# Changing a minibinder against an RNA polymerase sigma factor

The target is an RNA polymerase sigma factor from Oscillospiraceae.

Target sequence: MEDSKIIELYESRDQQAISQSDMKYGGYCYSVGYNILGVREDTEECVNETWLRAWNSIPPQKPRMLSAFFGRITRNIAFDRYRASKAAKRGKGEIAAVLEELDECIPDNDTTESLCDGRHLEGLINEFLGELQERDRNIFLQRYWFAVPIKEISKKYAMNLNTVKASLFRSRNKLKALLEKEGVLL

Starting binder: MSAFEEFMRLISKASKKSERLRRAYERFLRLLAESQRSSSSSSSSSSSSAKLAAAAFRVLIALIKVLRKE

Modelled complex:
Amino acid sequence: MEDSKIIELYESRDQQAISQSDMKYGGYCYSVGYNILGVREDTEECVNETWLRAWNSIPPQKPRMLSAFFGRITRNIAFDRYRASKAAKRGKGEIAAVLEELDECIPDNDTTESLCDGRHLEGLINEFLGELQERDRNIFLQRYWFAVPIKEISKKYAMNLNTVKASLFRSRNKLKALLEKEGVLL
Amino acid sequence: MSAFEEFMRLISKASKKSERLRRAYERFLRLLAESQRSSSSSSSSSSSSAKLAAAAFRVLIALIKVLRKE
């Protein structure tokens, strides 16, 4: 089908515009997206989103070359998805670090879980947080609940990196001592 | 997408495997919803903020216990 006929389908709000776009340009858009994403399922989603964005753009846009128009949309979607995936991978690495640091504070045996039901454990944690100075408490929450990288905490509070690390170390040791004390008594 | 959003996804998935984690997570979500309805909290109510933070760490402790078993 000629590009001008496809554009007429978009302008008349005829959903055949999408099927005709996919028939003529789906392979091209797939190649564009796959070159960036490298994953079949992600690329197929990217191509499907290309048609939706074209549907919402025509009208009022009147592209002269649909290949260039669709290719640009596909590349933009693929790059956005690629950047989001890269950020997610970095976040998973930071989550692992946060969990490993906290794991060192928590007793290994089932005794802590059997002795500390949910409400008792919350009470212990509330006592721990209440014993921290406000700055140390805020740093601890940023690190261990919000999984903020230590470098970003350093920037946020205008603190030296080593000062942040020292604050976290002291706070972790206080938590560890509290949990060990309660585990021993029961 | 931040590390925190990935963290919440991990908690949500793991909550299907552990009743203690599921209960802790559901309580955290209830407290979070309550705190959001209080749009101008007079913060002398440190009890409400403290409960939310404590519930959050109960979730983390339960999550770590689940991950140790895997």

All structures here are computed, and whether a change helps or harms binding is a prediction that no experiment has checked.

## Round 1: L10Q and I64W

Changing L to Q at position 10 and I to W at position 64 gives a far poorer predicted binder, and the starting design remains the baseline. Binder L10 only grazes target I95 and L99, whereas I64, on the binder's third helix, rests against target L99, L102, D103 and I106. The variant cannot be placed reliably on the target. Tryptophan may be too bulky for this mostly nonpolar patch, though the polar glutamine could also contribute.

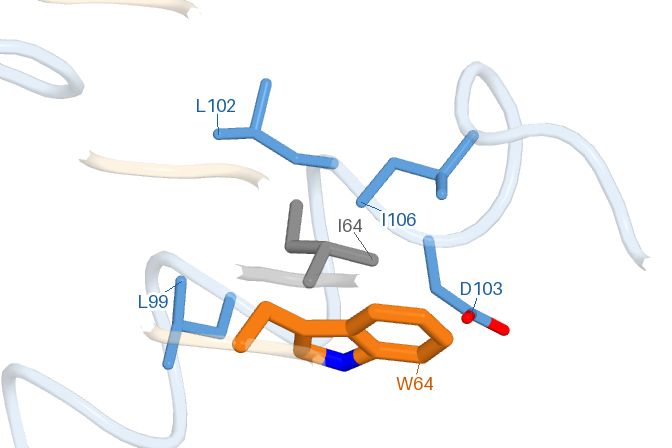
Binder change I64W beside target L99, L102, D103 and I106, with the old side chain gray, the new one orange and target residues blue. Dashes in these pictures mark polar contacts in a single prediction; the description keeps to bonds found in a majority of the models.

## Round 2: F4H and L32N

With F to H at position 4 and L to N at position 32, the design ranks far higher and becomes the baseline. On the binder's first helix, H4 keeps the phenylalanine's contacts with target W145 and F146 and adds a hydrogen bond to the W145 backbone. Histidine plausibly suits the spot because its ring is both flat and polar. Position 32 makes no lasting target contact in either form. Elsewhere, binder V59 now meets target W145, and binder L60 meets target Y144. The gain belongs to the pair, since neither change is tested alone.

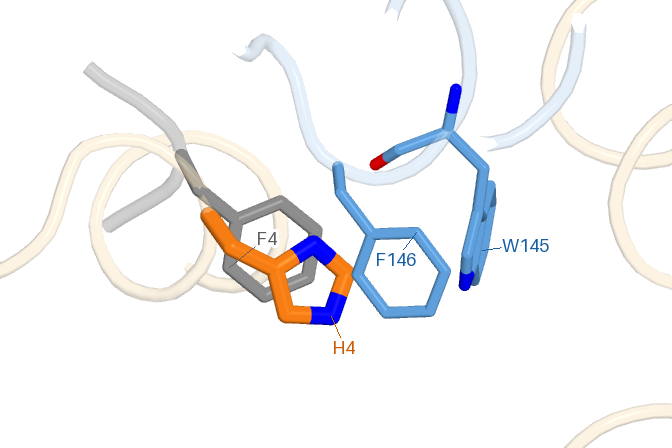
Binder change F4H beside target W145 and F146.

## Round 3: L60V

The design with L to V at position 60 scores above the baseline and replaces it. Leucine reaches from the third helix to target L102, Y144 and W145, while valine retains only W145. Binder F57 gains target L129 and binder A3 gains target A147, though binder F7 loses target V98. A shorter side chain may let its neighbours settle more closely against the target.

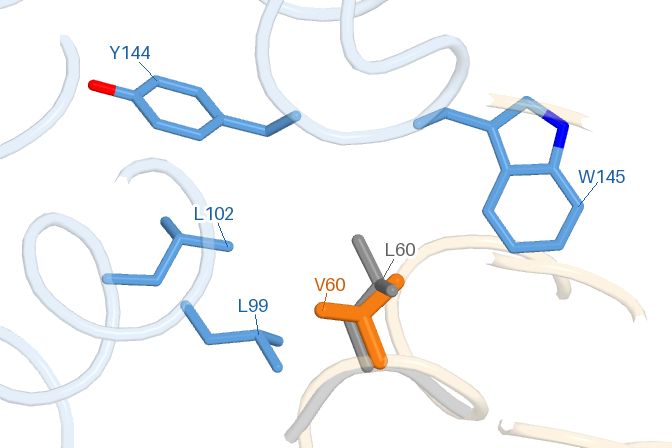
Binder change L60V among target L99, L102, Y144 and W145.

## Round 4: F57Y and I61L

F to Y at position 57, together with I to L at position 61, ranks far lower, so neither is kept. Binder F57 occupies a hydrophobic pocket lined by target I125, L129, F140, L141 and Y144. Tyrosine gains W145 and a hydrogen bond to the F140 backbone but loses L129. Binder L61 still touches target I106 and L121 but gives up I125. The new bond apparently cannot offset the cost of burying a hydroxyl, altering the packing, or both.

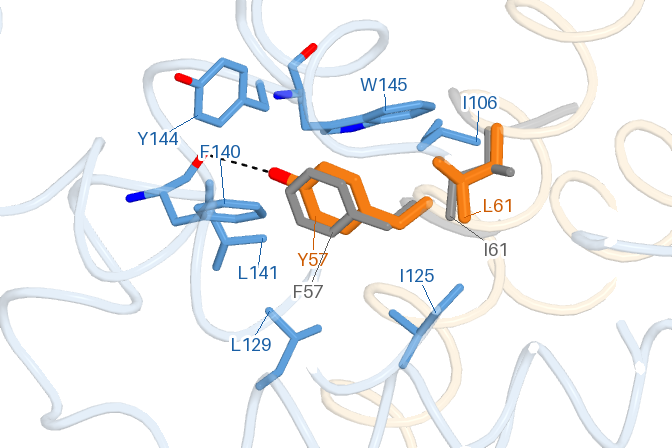
Binder changes F57Y and I61L among target I106, I125, L129, F140, L141, Y144 and W145.

## Round 5: R58H

Changing R to H at position 58 leaves the ranking about level, and the baseline keeps arginine. Binder R58 lies against target G118 and forms a salt bridge with E122. Histidine loses the bridge, stays on G118 and picks up L121. Either the ion pair contributes little or the new packing makes up for it.

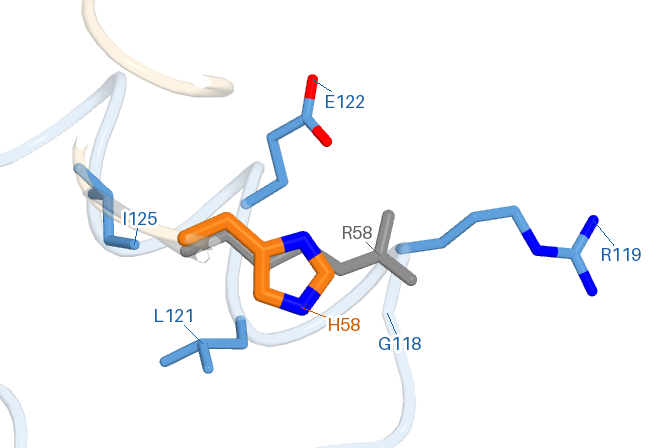
Binder change R58H near target G118, L121 and E122.

## Round 6: K65N

With K to N at position 65, the design scores about even with the baseline and is set aside. Binder K65 only brushes target I106, N109, T112 and E113, and asparagine just grazes E113. With so little contact, the lysine's length and charge seem dispensable.

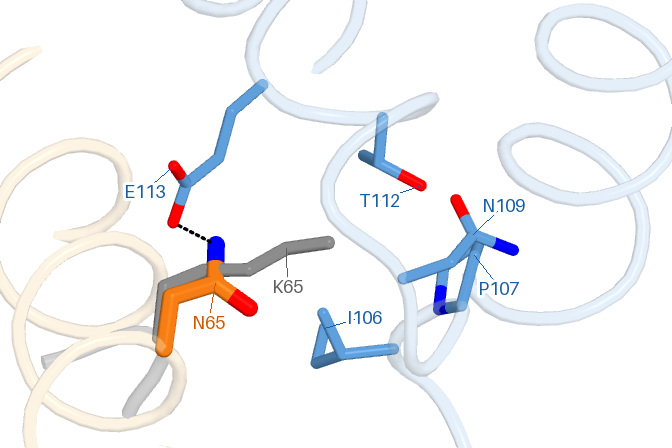
Binder change K65N near target I106, N109, T112 and E113.

## Round 7: H4D and R27K

H to D at position 4 and R to K at position 27 make a far poorer predicted binder, and both are dropped. No dependable complex emerges. Aspartate removes the ring that lies against target W145 and F146 and puts a negative charge there. On the second helix, binder R27 pairs with target E122 while sitting near the similarly charged R119, and lysine preserves that charge. The aspartate is the likelier cause on chemical grounds, but it is not isolated.

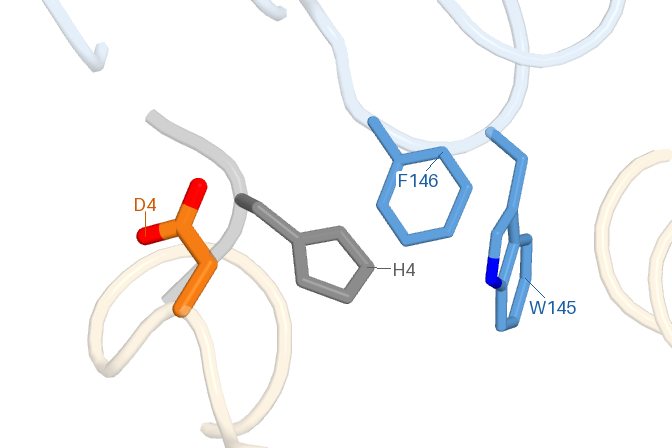
Binder change H4D beside target W145 and F146, with the variant laid onto the earlier design's pose.

## Round 8: A56V

A to V at position 56 scores far below the baseline, which stays in place. Binder A56 presses its methyl group directly against target W145, and with valine the binder no longer finds a convincing pose. There is probably no room for a branched side chain between the third helix and the tryptophan ring.

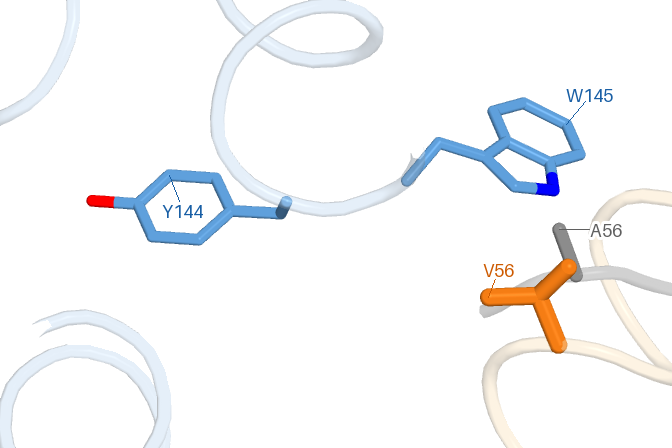
Binder change A56V next to target Y144 and W145.

## Round 9: A54L and A55K

The variant with A to L at position 54 and A to K at position 55 ranks far lower and is discarded. Binder A54 sits against target I125 and N126, while A55 scarcely reaches target E122. The new complex is too uncertain to interpret. Lengthening these neighbouring side chains may crowd the target helix, but either change could be responsible.

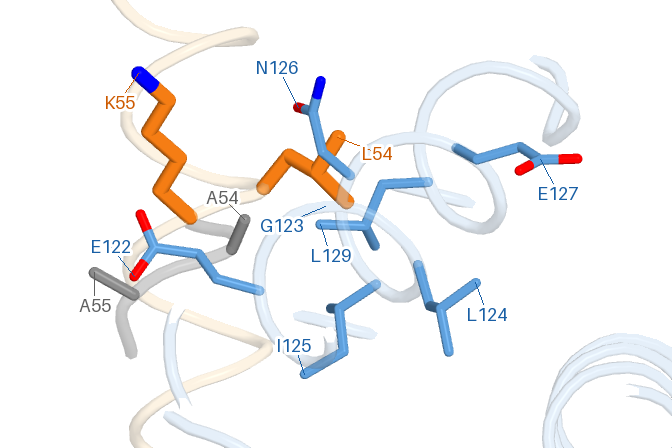
Binder changes A54L and A55K near target E122, I125 and N126, with the variant laid onto the earlier design's pose.

## Round 10: A54I and R58H

Combining A to I at position 54 with R to H at position 58 makes little difference to the ranking, and the baseline stands. Binder I54 keeps target I125 and N126 and adds E122. Binder H58 touches target G118, L121 and E122, with a hydrogen bond to E122 replacing the salt bridge. Binder R20 loses its hydrogen bond to the backbone of target E113. Since H58 alone is also neutral, position 54 appears able to accept isoleucine, so size alone there is unlikely to explain round 9.

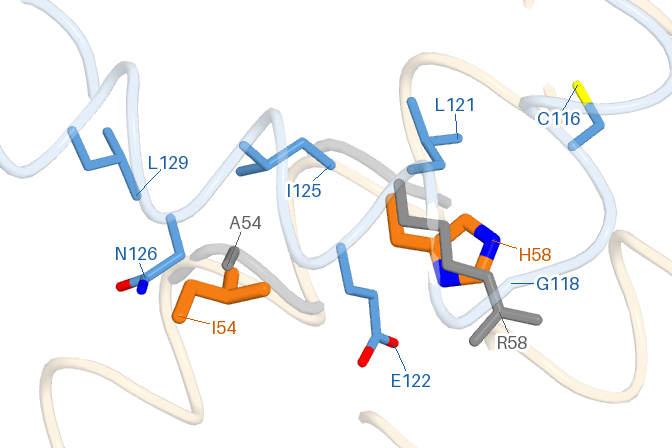
Binder changes A54I and R58H along target G118, L121, E122, I125 and N126.

## Round 11: R27N

R to N at position 27 is neither a better nor a poorer predicted binder, and arginine stays. Asparagine exchanges the salt bridge with target E122 for a hydrogen bond and removes a positive charge from beside target R119. Lost attraction and relieved repulsion may roughly cancel.

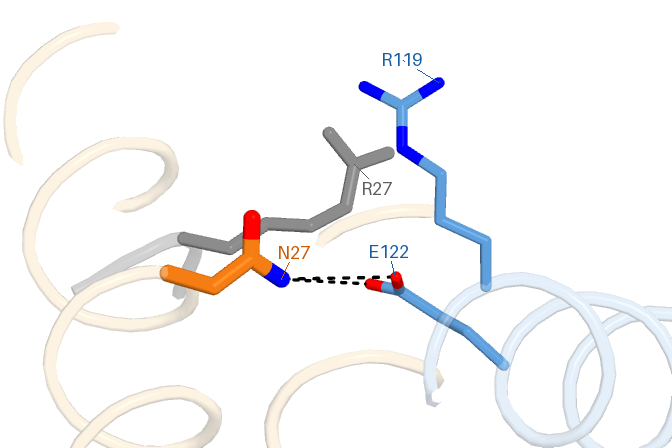
Binder change R27N near target R119 and E122.

## Round 12: R27T and I64R

With R to T at position 27 and I to R at position 64, the design scores far below the baseline and is not kept. Its placement on the target is unreliable. Threonine gives up the salt bridge to target E122, but round 11 suggests that this bridge is replaceable. Suspicion falls more on binder R64, which would bring a long, charged side chain to target L99, L102 and I106, even with the acidic D103 nearby.

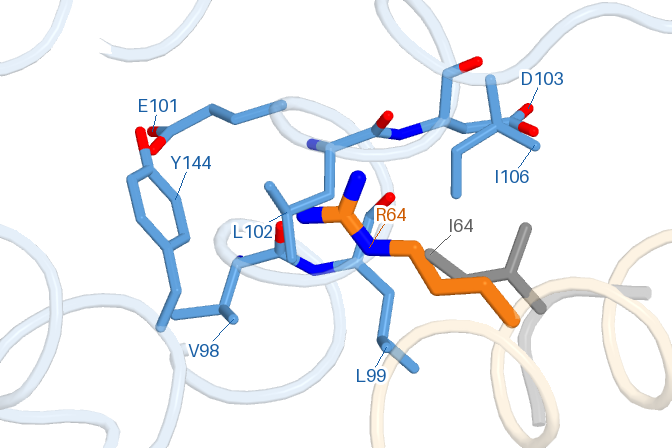
Binder change I64R near target L99, L102, D103 and I106, with the variant laid onto the earlier design's pose.

## Round 13: E6Q and A54Q

Changing E to Q at position 6 and A to Q at position 54 yields a poorer predicted binder, so the baseline holds. Binder E6 rests on target K92, whereas Q6 touches G91 and hydrogen bonds to the K92 backbone. Binder Q54 keeps target I125, loses N126 and reaches E122, bonding to its backbone. Meanwhile binder F57 loses target L129, and binder R27 no longer lies against target E122. The added hydrogen bonds may come at the expense of nearby packing.

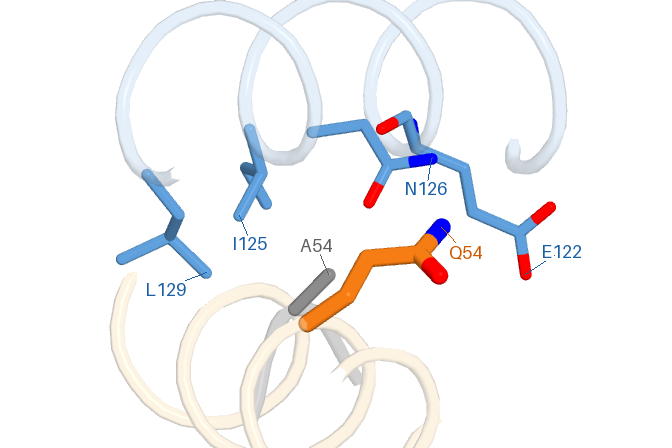
Binder change A54Q near target E122, I125, N126 and L129.

## Round 14: E6M and F28Y

E to M at position 6 with F to Y at position 28 ranks higher, and both enter the baseline. Where glutamate touches only target K92, methionine extends across A88, G91 and K92. Its flexible, nonpolar chain plausibly suits a shallow surface of small residues and the lysine's hydrocarbon stem. On the second helix, binder Y28 meets target W145 just as phenylalanine does. Binder A3 loses target G91 and A147. The more visible difference is at position 6, but the tyrosine may share the credit.

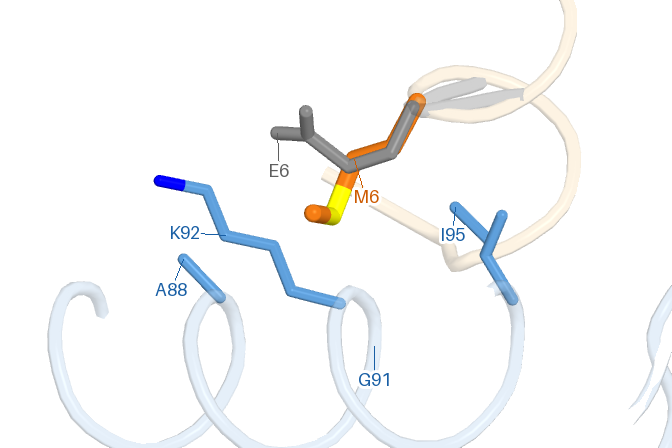
Binder change E6M beside target A88, G91, K92 and I95.

## Round 15: A55S

The ranking is essentially unchanged by A to S at position 55, and alanine is retained. Both side chains only skim target E122. Binder R20 and K65 gain contact with target E113 without evident benefit. This peripheral position seems to tolerate a small polar group.

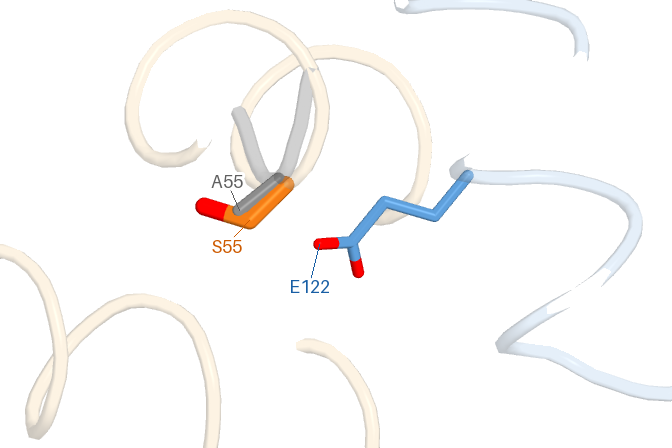
Binder change A55S near target E122.

## Round 16: A3R and F7L

A to R at position 3 and F to L at position 7 together score about level with the baseline and are not adopted. Binder A3 has only glancing contacts. Arginine reaches target G91, E94, A147 and P149, hydrogen bonds to the A147 backbone and forms a salt bridge with E152. Binder L7 keeps target I95 but loses the phenylalanine's contacts with L99 and W145, and binder V59 also leaves W145. A gain at the rim may be balancing a loss in the hydrophobic centre.

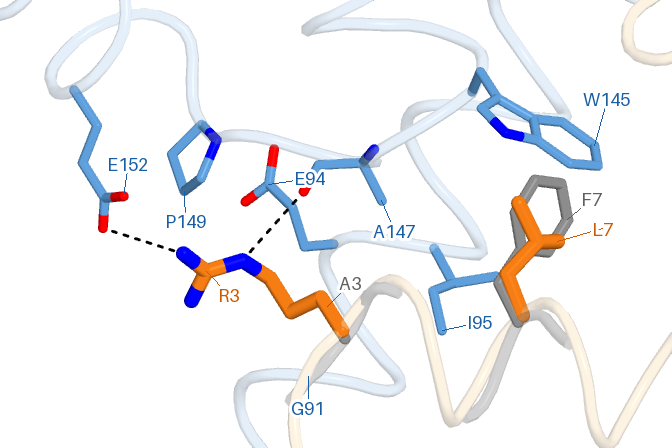
Binder changes A3R and F7L among target G91, E94, I95, W145, A147, P149 and E152.

## Round 17: Y28Q and V60M

The design carrying Y to Q at position 28 and V to M at position 60 is a far poorer predicted binder and is left behind. Binder Y28 and V60 both bear on target W145, and without them no trustworthy pose is found. Glutamine removes an aromatic ring, while methionine adds length where shortening helps in round 3. Either could disturb the fit around the tryptophan.

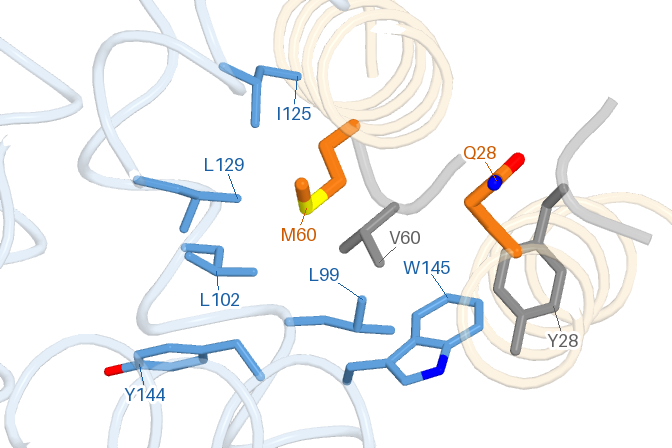
Binder changes Y28Q and V60M around target L102, Y144 and W145, with the variant laid onto the earlier design's pose.

## Round 18: K51Y and I64Y

K to Y at position 51 and I to Y at position 64 rank far lower, leaving the baseline as it is. Binder Y51 lies against target E122 and N126, which lysine hardly reaches. Binder Y64 hydrogen bonds to target D103 and keeps L99 and I106, but loses L102. Binder F57 trades target L129 and L141 for L102 and L175, and binder F7 loses target L99. The added bulk seems to displace the central packing. Every larger residue tried at position 64 accompanies a large drop, though always alongside another change.

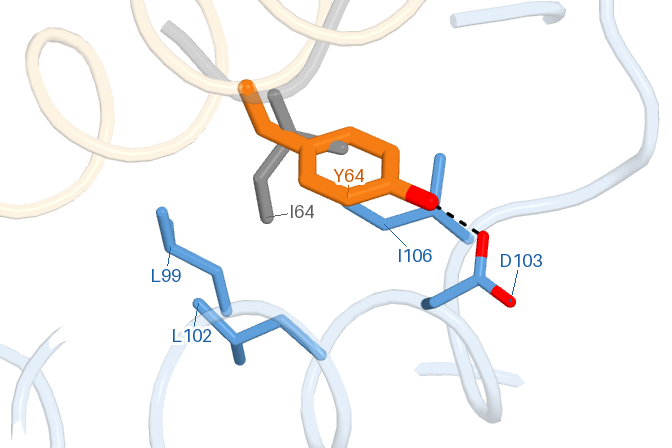
Binder change I64Y among target L99, L102, D103 and I106.

## The resulting design

The best design is the one from round 14, a far better predicted binder than the start, with a confidently modelled interface. It carries F4H, E6M, F28Y, L32N and L60V.

Final binder: MSAHEMFMRLISKASKKSERLRRAYERYLRLNAESQRSSSSSSSSSSSSAKLAAAAFRVVIALIKVLRKE

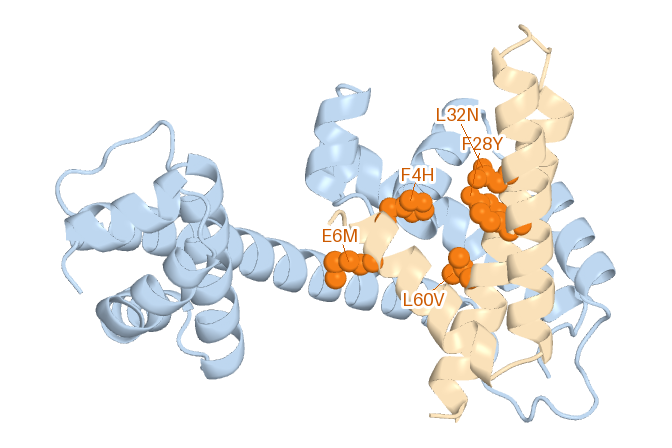
The whole final complex, with the target pale blue, the binder pale orange and side chains that differ from the start as orange spheres.

## What this target wants

The predictions favor a close fit around target W145, which is surrounded by binder H4, F7, M8, I11, Y28, A56, V59 and V60. Single changes support alanine over valine at position 56 and valine over leucine at 60. Paired changes point to a hydrogen-bonding ring at 4, an aromatic ring at 28 and, nearby, methionine at 6.

Along the third helix, the favored designs keep nonpolar side chains: F57 in the pocket between target I125 and F140, I61 against target I106, L121 and I125, and I64 against target L99 and L102. Binder R68 bonds to target D103 and the adjoining backbone, but its importance is untested. Binder positions 27, 55, 58 and 65 each accept a polar substitute with little predicted effect.

The predictions argue against branching at position 56 and, less directly, against large or charged residues at 64, a hydroxyl at 57 and an acid at 4. Extra hydrogen bonds appear to be a poor trade when they disturb the hydrophobic fit.